User: How can a small protein grip a site that mixes greasy side chains, charged groups and exposed loop backbone? The target is the putative ABC transporter ATP-binding protein YxlF, from Alphaproteobacteria.

Target: MTISAMYAAPSDALIQRDHAPAISASNVSKRYGPVSALEGLTLDVHAGEVFGLLGPNGSGKTTFMRLLAGYLLPSAGRLMVAGHDVVGDSIAVRRHIGYVPEAAPLYRQMRVGEFLAFMARLRGVPERDVKGAVERIVDRLALSAVADKPTRALSKGYRQRTALAQALVHDPDILILDEPTNGLDPRQIIEMRQLIRSLAGRHTVLISSHILSEVEKTCDRVAVLLNGRLLGVRAMADTPDLEAWFLSLT

Starting 70-residue minibinder: QERFFAAIWDALIEAFRLFDERGVPLSDIDLDVYIDPDDNDAYIRFTTETHVVTISVKNGRVSVRISDIN

Folding the sequences together gives this model.
């Protein structure tokens, strides 16, 4: 086997026909004893898009996101992220995913800069690159004023920006945001939407929401979840009335 | 160095999966981290209302312990 053969680009026809999704879920189920949190979920998310997972609280959105992050084991089915099996390839996957859970645990003893460096290392950023990665994200999210403060002492706004910074510090292919606008005032919601849109393309962004208008304004495609089951998937461009479509499925 | 943080990653994932098996909501977890890079030691403690999970990384060896608070 030669190095040239290992570097041979696929033909244009193969690239066009074999476009791998950023996220691929195949018949994914998650059970907690007799309760089924997800049942047979099959879903693809395309590279570079903002994809919305819409449904009421308890519909399975957070369970699916935690499965993608590798925090849970599926009861059945298979999850692929950036071409890696999230269960079998957990170490390889960690650098490709940034995750902001709805209620992120903060490392209360660490200062913001230390926390971001820890997360960069944890996600596989080479040591020679950690300082630069932290400095870049501190600048980008306007965290310079709090970089030396313990994370436990942060205001709500700084805690949110720190949670985003930890998910972005390693420059992931895929960013997973669980209820990213929940609890925000109207100005903060607009800023979050603008940030999410600015990340699309370079990143694939998966968001969850129970609020139709936030999905409508932010996402390129949407999936509707109810009682752990996927009810439908649509492009937003093909969905002039998201509320009518949502009601037709529920 | 990369091995050290990869081991911490594996331990963190194991801890989240243990909490999941015990029915502890991941949103209820407080996390304390102490890392000594000179000695390649780490102590990571996850605390909930009902459980404590302690991850110890020492001399390249990782141990995970879960205990009830009661």
């Amino acid at each position: 086997m030669t190095i040239s053969a290992m570097y041979a680009a696929p033909s244009d026809a193969l690239i066009q026909r074999d476009h791998a999704p950023a996220i691929s879920a195949s018949n994914v189920s998650k059970r907690y004893g007799p309760v089924s949190a997800l049942e047979g979920l099959t879903l693809d998310v395309h590279a570079g898009e903002v994809f919305g997972l819409l449904g009421p609280n308890g519909s399975g959105k957070t369970t699916f996101m935690r499965l993608l992050a590798g925090y849970l084991l599926p009861s059945a089915g298979r999850l692929m992220v950036a071409g890696h099996d999230v269960v079998g390839d957990s170490i390889a996957v960690r650098r490709h995913i940034g995750y902001v859970p709805e209620a992120a645990p903060l490392y209360r003893q660490m200062r913001v800069g230390e926390f971001l460096a820890f997360m960069a290392r944890l996600r596989g950023v080479p040591e020679r690159d950690v300082k630069g990665a932290v400095e870049r994200i501190v600048d980008r999210l306007a965290l310079s004023a709090v970089a030396d403060k313990p994370t436990r002492a942060l205001s709500k706004g700084y805690r949110q920006r720190t949670a985003l910074a930890q998910a972005l510090v390693h420059d992931p292919d895929i960013l997973i945001l669980d209820e990213p606008t929940n609890g925000l005032d109207p100005r903060q919601i607009i800023e979050m939407r603008q940030l999410i849109r600015s990340l699309a393309g370079r990143h694939t962004v998966l968001i969850s929401s129970h609020i139709l208008s936030e999905v409508e304004k932010t996402c390129d495609r949407v999936a509707v979840l109810l009682n752990g089951r996927l009810l439908g998937v649509r492009a937003m461009a093909d969905t002039p009335d998201l509320e009518a479509w949502f009601l037709s499925l529920t | 160095q990369e091995r050290f943080f990869a081991a911490i990653w594996d331990a963190l994932i194991e801890a989240f999966r243990l909490f999941d098996e015990r029915g502890v909501p991941l949103s209820d977890i407080d996390l304390d981290v102490y890392i000594d890079p000179d000695d390649n030691d780490a102590y990571i403690r996850f605390t909930t209302e009902t459980h404590v999970v302690t991850i110890s990384v020492k001399n390249g060896r990782v141990s995970v312990r879960i205990s009830d608070i009661n």

Model: It has to bury nonpolar surface without stranding polar groups. All structures and outcomes here come from computation, with nothing measured. Substitutions are always in the binder, and the partners they touch belong to the target.

User: The first trial is L12M, in helix 1, where leucine rests on target L122. How should it compare with the start?

Model: Binding is likely improved, so L12M enters the current lead. Methionine keeps the same partner, and its flexibility may allow a better fit.

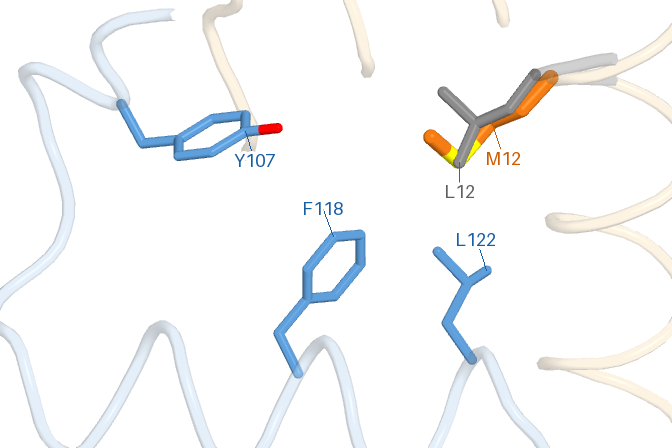
L12M near target Y107, F118 and L122, with the old side chain gray, the new one orange and target residues blue. The close-ups each come from a single predicted structure, whose polar contacts are dashed; the discussion ignores those that don't recur across predictions.

User: E2 in helix 1 only grazes target G124. Is E2Q an improvement?

Model: No, a predicted regression. Glutamine brushes R94 and G124 through P126, while binder W9 loses its S90 hydrogen bond and I91 contact. Removing a negative charge near R94 may contribute.

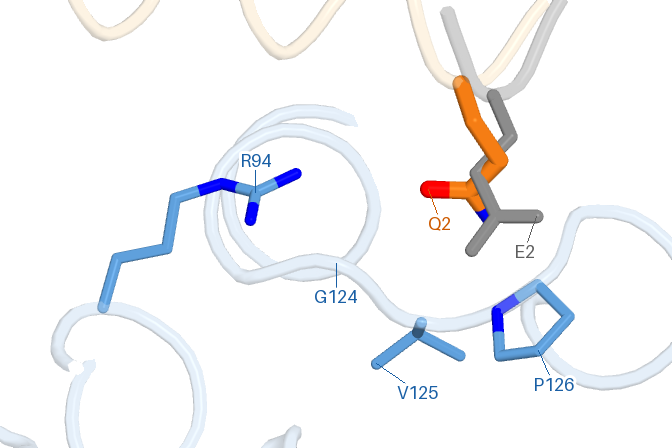
E2Q with target R94, G124, V125 and P126.

User: In helix 1, A6 touches target I91 and F16 touches Y71. Should I worry about A6Q/F16L?

Model: Yes, binding is predicted to worsen. Both partners remain, but binder D30 loses its salt bridge to R108. Leucine may cover Y71 less well than a ring does, though neither substitution is tested alone.

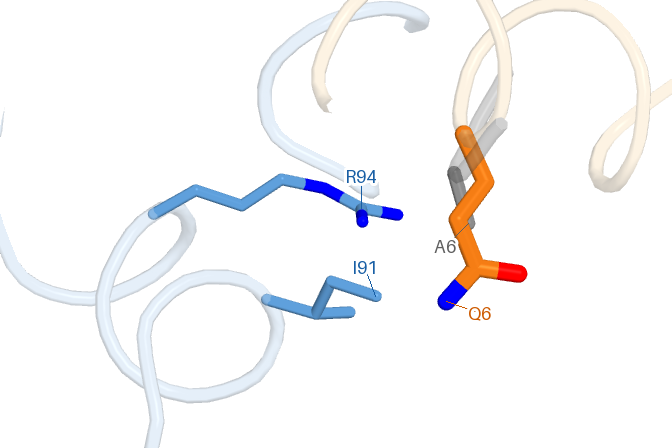
A6Q with target I91 and R94.

User: What is expected of F5R/W9E/D20N in helix 1? F5 and W9 lie against the target's helices around L122, and D20 bonds to K30 and Y32.

Model: Binding is likely much impaired, and no reliable complex emerges. Replacing aromatic rings with charges probably spoils nonpolar packing, and asparagine cannot form the K30 salt bridge.

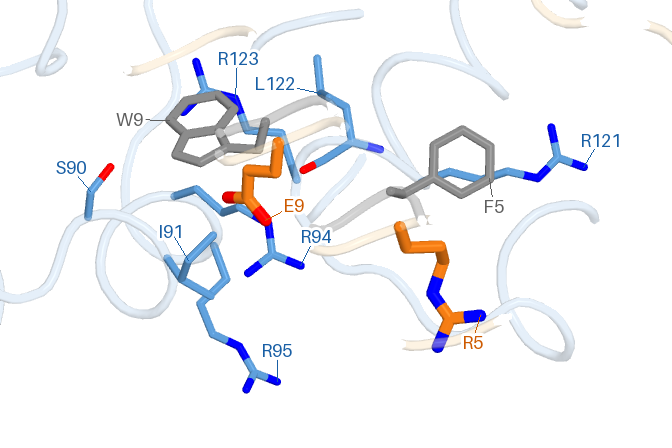
W9E and F5R laid onto the earlier design's pose, near target I91, R94, R121 and L122.

User: Loop residue L26 touches target R66 and L72. Does L26M help?

Model: Yes, a large predicted improvement, and it joins the current lead. Methionine reaches Y71, P101 and P105, while binder M12 gains F118, F16 gains P105 and S27 gains A103. This broader packing seems to outweigh losing the salt bridge between binder D20 and K30.

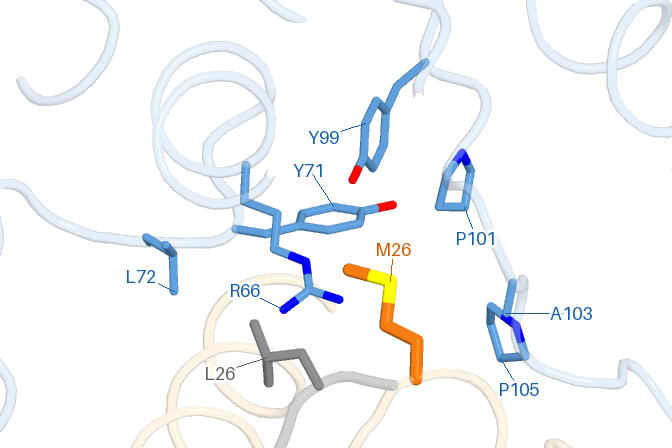
L26M with target R66, Y71, L72, P101 and P105.

User: Is A6K/D20R a risk? A6 meets target I91, and D20 hydrogen-bonds to Y32 and touches L72.

Model: Yes, predicted binding falls sharply, with no dependable pose. Arginine may be repelled by target K30 and R66, and lysine may suit I91 poorly. Either could be responsible.

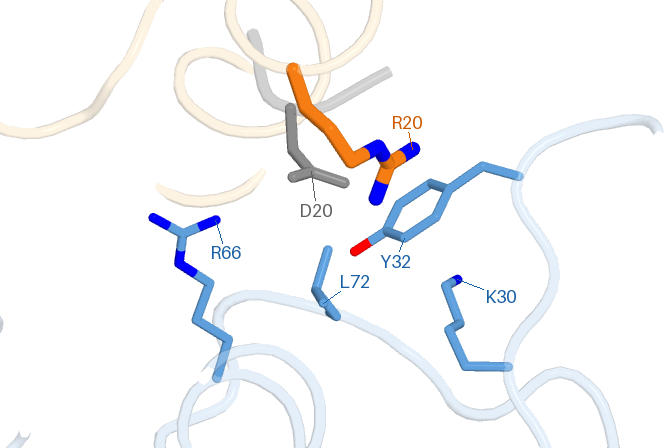
D20R with target K30, Y32, R66 and L72.

User: How does E2Q/S27V/Y34H compare? E2 skims target R94, loop residue S27 touches A103, and Y34 in strand 1 touches Q109.

Model: It likely binds far worse. Q2 hydrogen-bonds to the V125 backbone, but V27 and H34 keep no lasting contact, and binder M26 leaves Y71 and P101. E2Q is unfavorable alone, and the loosened loop may add to that.

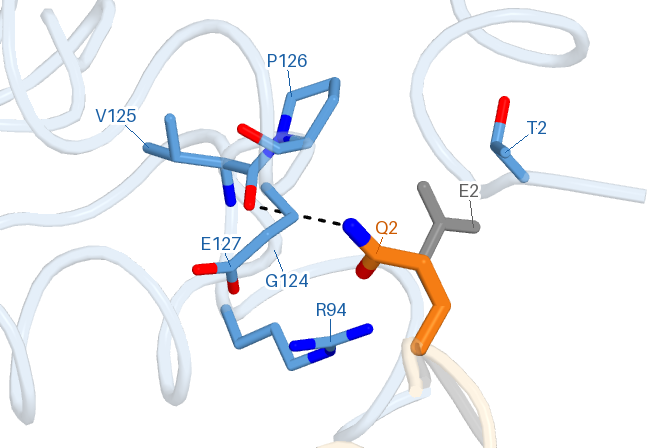
E2Q with target R94, V125, P126 and E127.

User: D10 touches target I91, and R17 hydrogen-bonds to the G70 backbone. L31 in strand 1 lies against P105 and Y107, pairing its backbone with L106 and R108. Is D10E/R17N/L31K better?

Model: No, a severe predicted regression, without a trustworthy placement. Lysine plausibly brings charge into a nonpolar patch, and asparagine may be too short to reach G70.

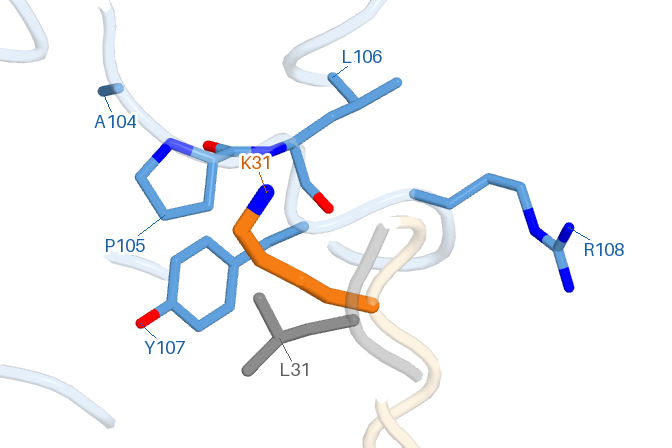
L31K laid onto the earlier design's pose, near target P105, L106, Y107 and R108.

User: Should D10A/D32H concern me? D10 sits against target I91, and D32 in strand 1 forms a salt bridge with R108.

Model: Yes, binding is predicted to be much weaker. Alanine hardly reaches I91, and histidine touches Q109 instead of R108. Losing acids beside an arginine-rich surface may be the cost.

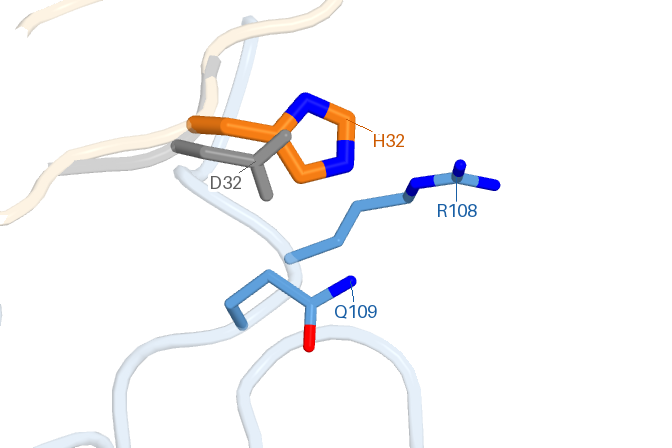
D32H with target R108 and Q109.

User: What about E2I/D32Q/R45H? E2 brushes target R94, D32 pairs with R108, and R45 in strand 2 has no regular partner.

Model: Binding is likely greatly impaired. I2 and H45 make no stable contact, and Q32 moves to Q109. The R108 salt bridge disappears again, suggesting that it matters, though other substitutions accompany both losses.

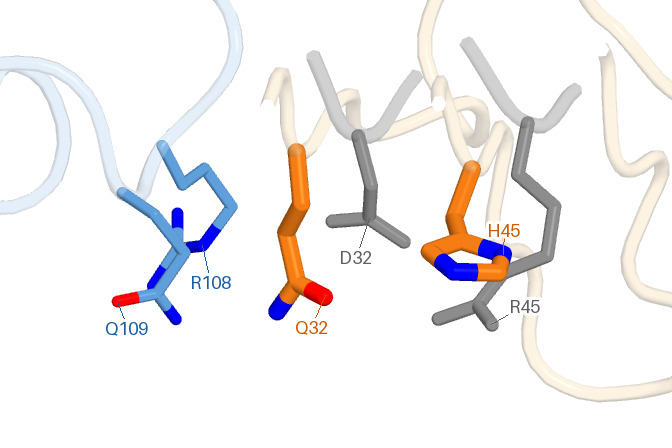
D32Q and R45H with target R108 and Q109.

User: Does E2V/F5M/I8V improve helix 1? E2 grazes target R94, F5 touches F118 and R121, and I8 touches L122.

Model: No, the prediction is far worse. V2 skims I91, M5 trades F118 for L122, and V8 stays on L122. Farther along, binder D20 loses Y32 and L72, so smaller side chains may seat the helix differently.

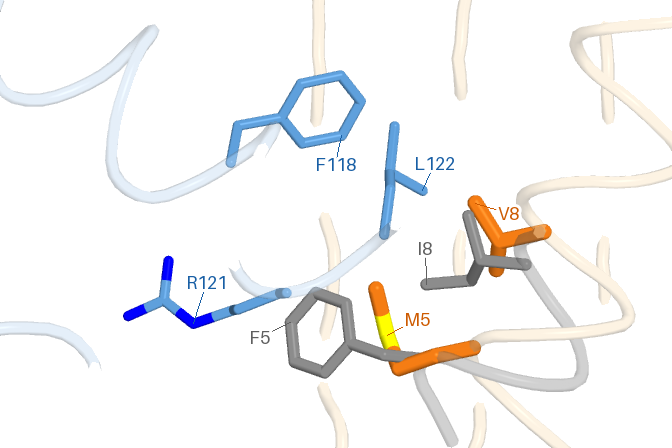
F5M and I8V with target F118, R121 and L122.

User: Could I8V/W9A hurt? I8 meets target L122, and W9 spans R94, L122 and R123.

Model: Yes, modelled binding drops steeply. V8 keeps L122, A9 loses R123, and binder L31 loses P105 and its backbone bond to R108. Alanine probably leaves much of the tryptophan's space empty, although I8V may share the cost.

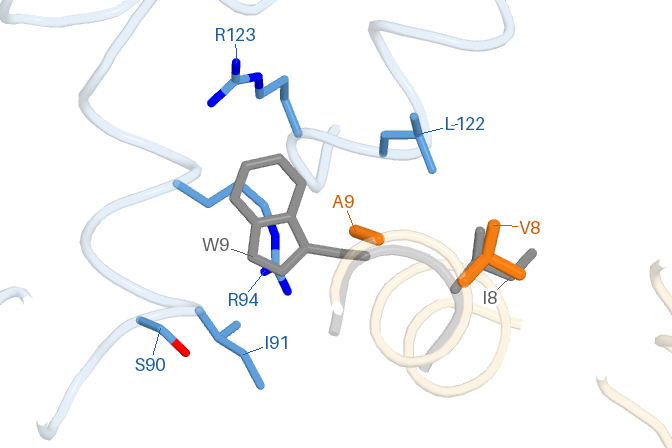
W9A and I8V with target I91, R94, L122 and R123.

User: What is the outlook for F5W/A7L? F5 contacts target F118 and R121, while A7 in helix 1 has no steady partner.

Model: Binding is likely far weaker. W5 adds L122 and L7 finds no partner, while binder I29 loses its backbone bond to L106 and L31 loses P105. The local contacts do not explain these distant losses.

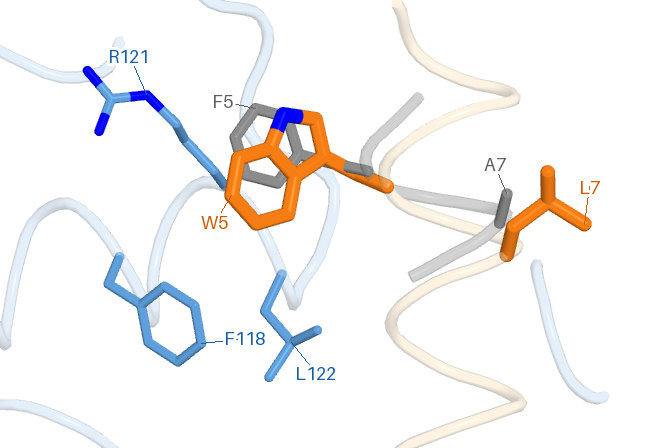
F5W and A7L with target F118, R121 and L122.

User: Is F5W/L31I an improvement? F5 rests on target F118 and R121, and L31 on P105 and Y107, with backbone bonds to L106 and R108.

Model: Yes, a predicted improvement, and both enter the current lead. W5 again adds L122, and I31 keeps its partners except R108. Isoleucine's branching may favor the strand. Tryptophan appears acceptable in this company, but neither substitution earns the credit alone.

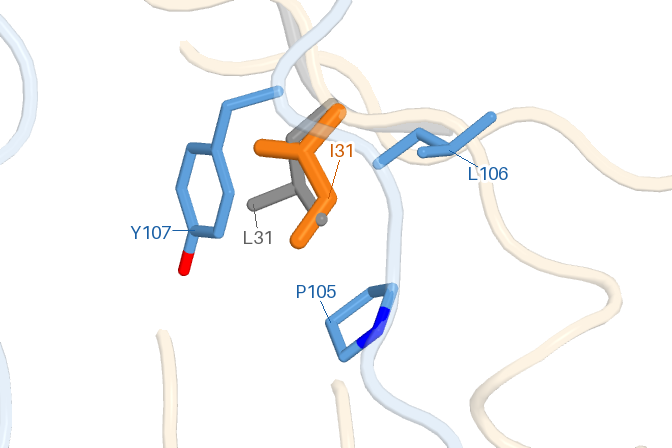
L31I with target P105, L106 and Y107.

User: I31 now touches target P105 and Y107 and bonds to the L106 backbone. Should I be wary of I31F?

Model: Yes, binding is predicted to worsen greatly. Phenylalanine keeps Y107 and reaches F118 but loses P105 and the L106 bond, while binder M12 loses Y107 and F118. The ring probably crowds its neighbor and disturbs the backbone pairing.

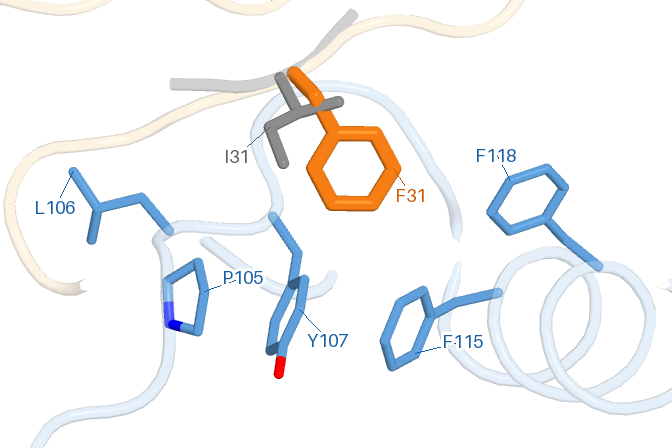
I31F with target P105, L106, Y107, F115 and F118.

User: How does M26L/S56I/S63T compare? M26 touches target Y71, P101 and P105, while S56 and S63, in strands 3 and 4, have no consistent target contact.

Model: Binding is likely improved, and all three carry forward. L26 returns to R66, binder D20 regains its K30 salt bridge, and I29 gains P105. I56 and T63 stay off the target but may steady the sheet. Methionine wins the earlier comparison alone, so this does not show that leucine is better.

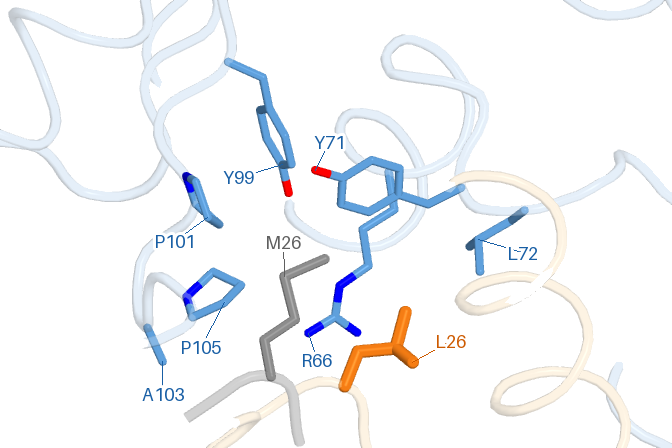
M26L with target R66, Y71, P101 and P105.

User: Which design is best overall, and what does this target want?

Model: The best carries F5W/L12M/L31I/S56I/S63T. It is predicted to bind far better than the start, with a confidently modelled interface.

Final design: QERFWAAIWDAMIEAFRLFDERGVPLSDIDIDVYIDPDDNDAYIRFTTETHVVTIIVKNGRVTVRISDIN

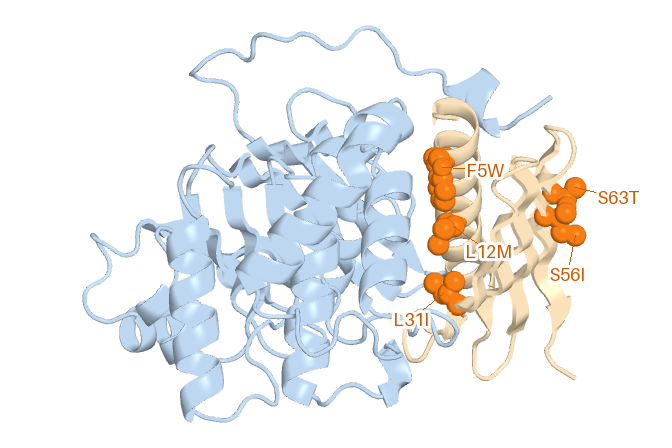
The whole final complex, with the target pale blue, the binder pale orange and side chains that differ from the start as orange spheres.

The predictions favor a bulky nonpolar face on binder helix 1, with aromatics at 5 and 9, isoleucine at 8 and methionine at 12, covering target I91, F118, L122 and nearby arginines. Farther along, binder F16 meets Y71, R17 bonds to the G70 backbone, and D20 pairs with K30 and Y32.

They also favor backbone pairing of binder 29 and 31 with target L106, with isoleucine or leucine at 31. Position 26 takes methionine or leucine, perhaps depending on the rest of the design. Acids at binder 2 and 32, near target R94 and R108, seem worth keeping, although neither makes a salt bridge in the final model.

The predictions disfavor a ring at 31 and neutralizing E2. Less certainly, since these come only in combinations, they argue against shrinking 5, 8 or 9, putting charge at 5, 9 or 31, and reversing the charge at 20.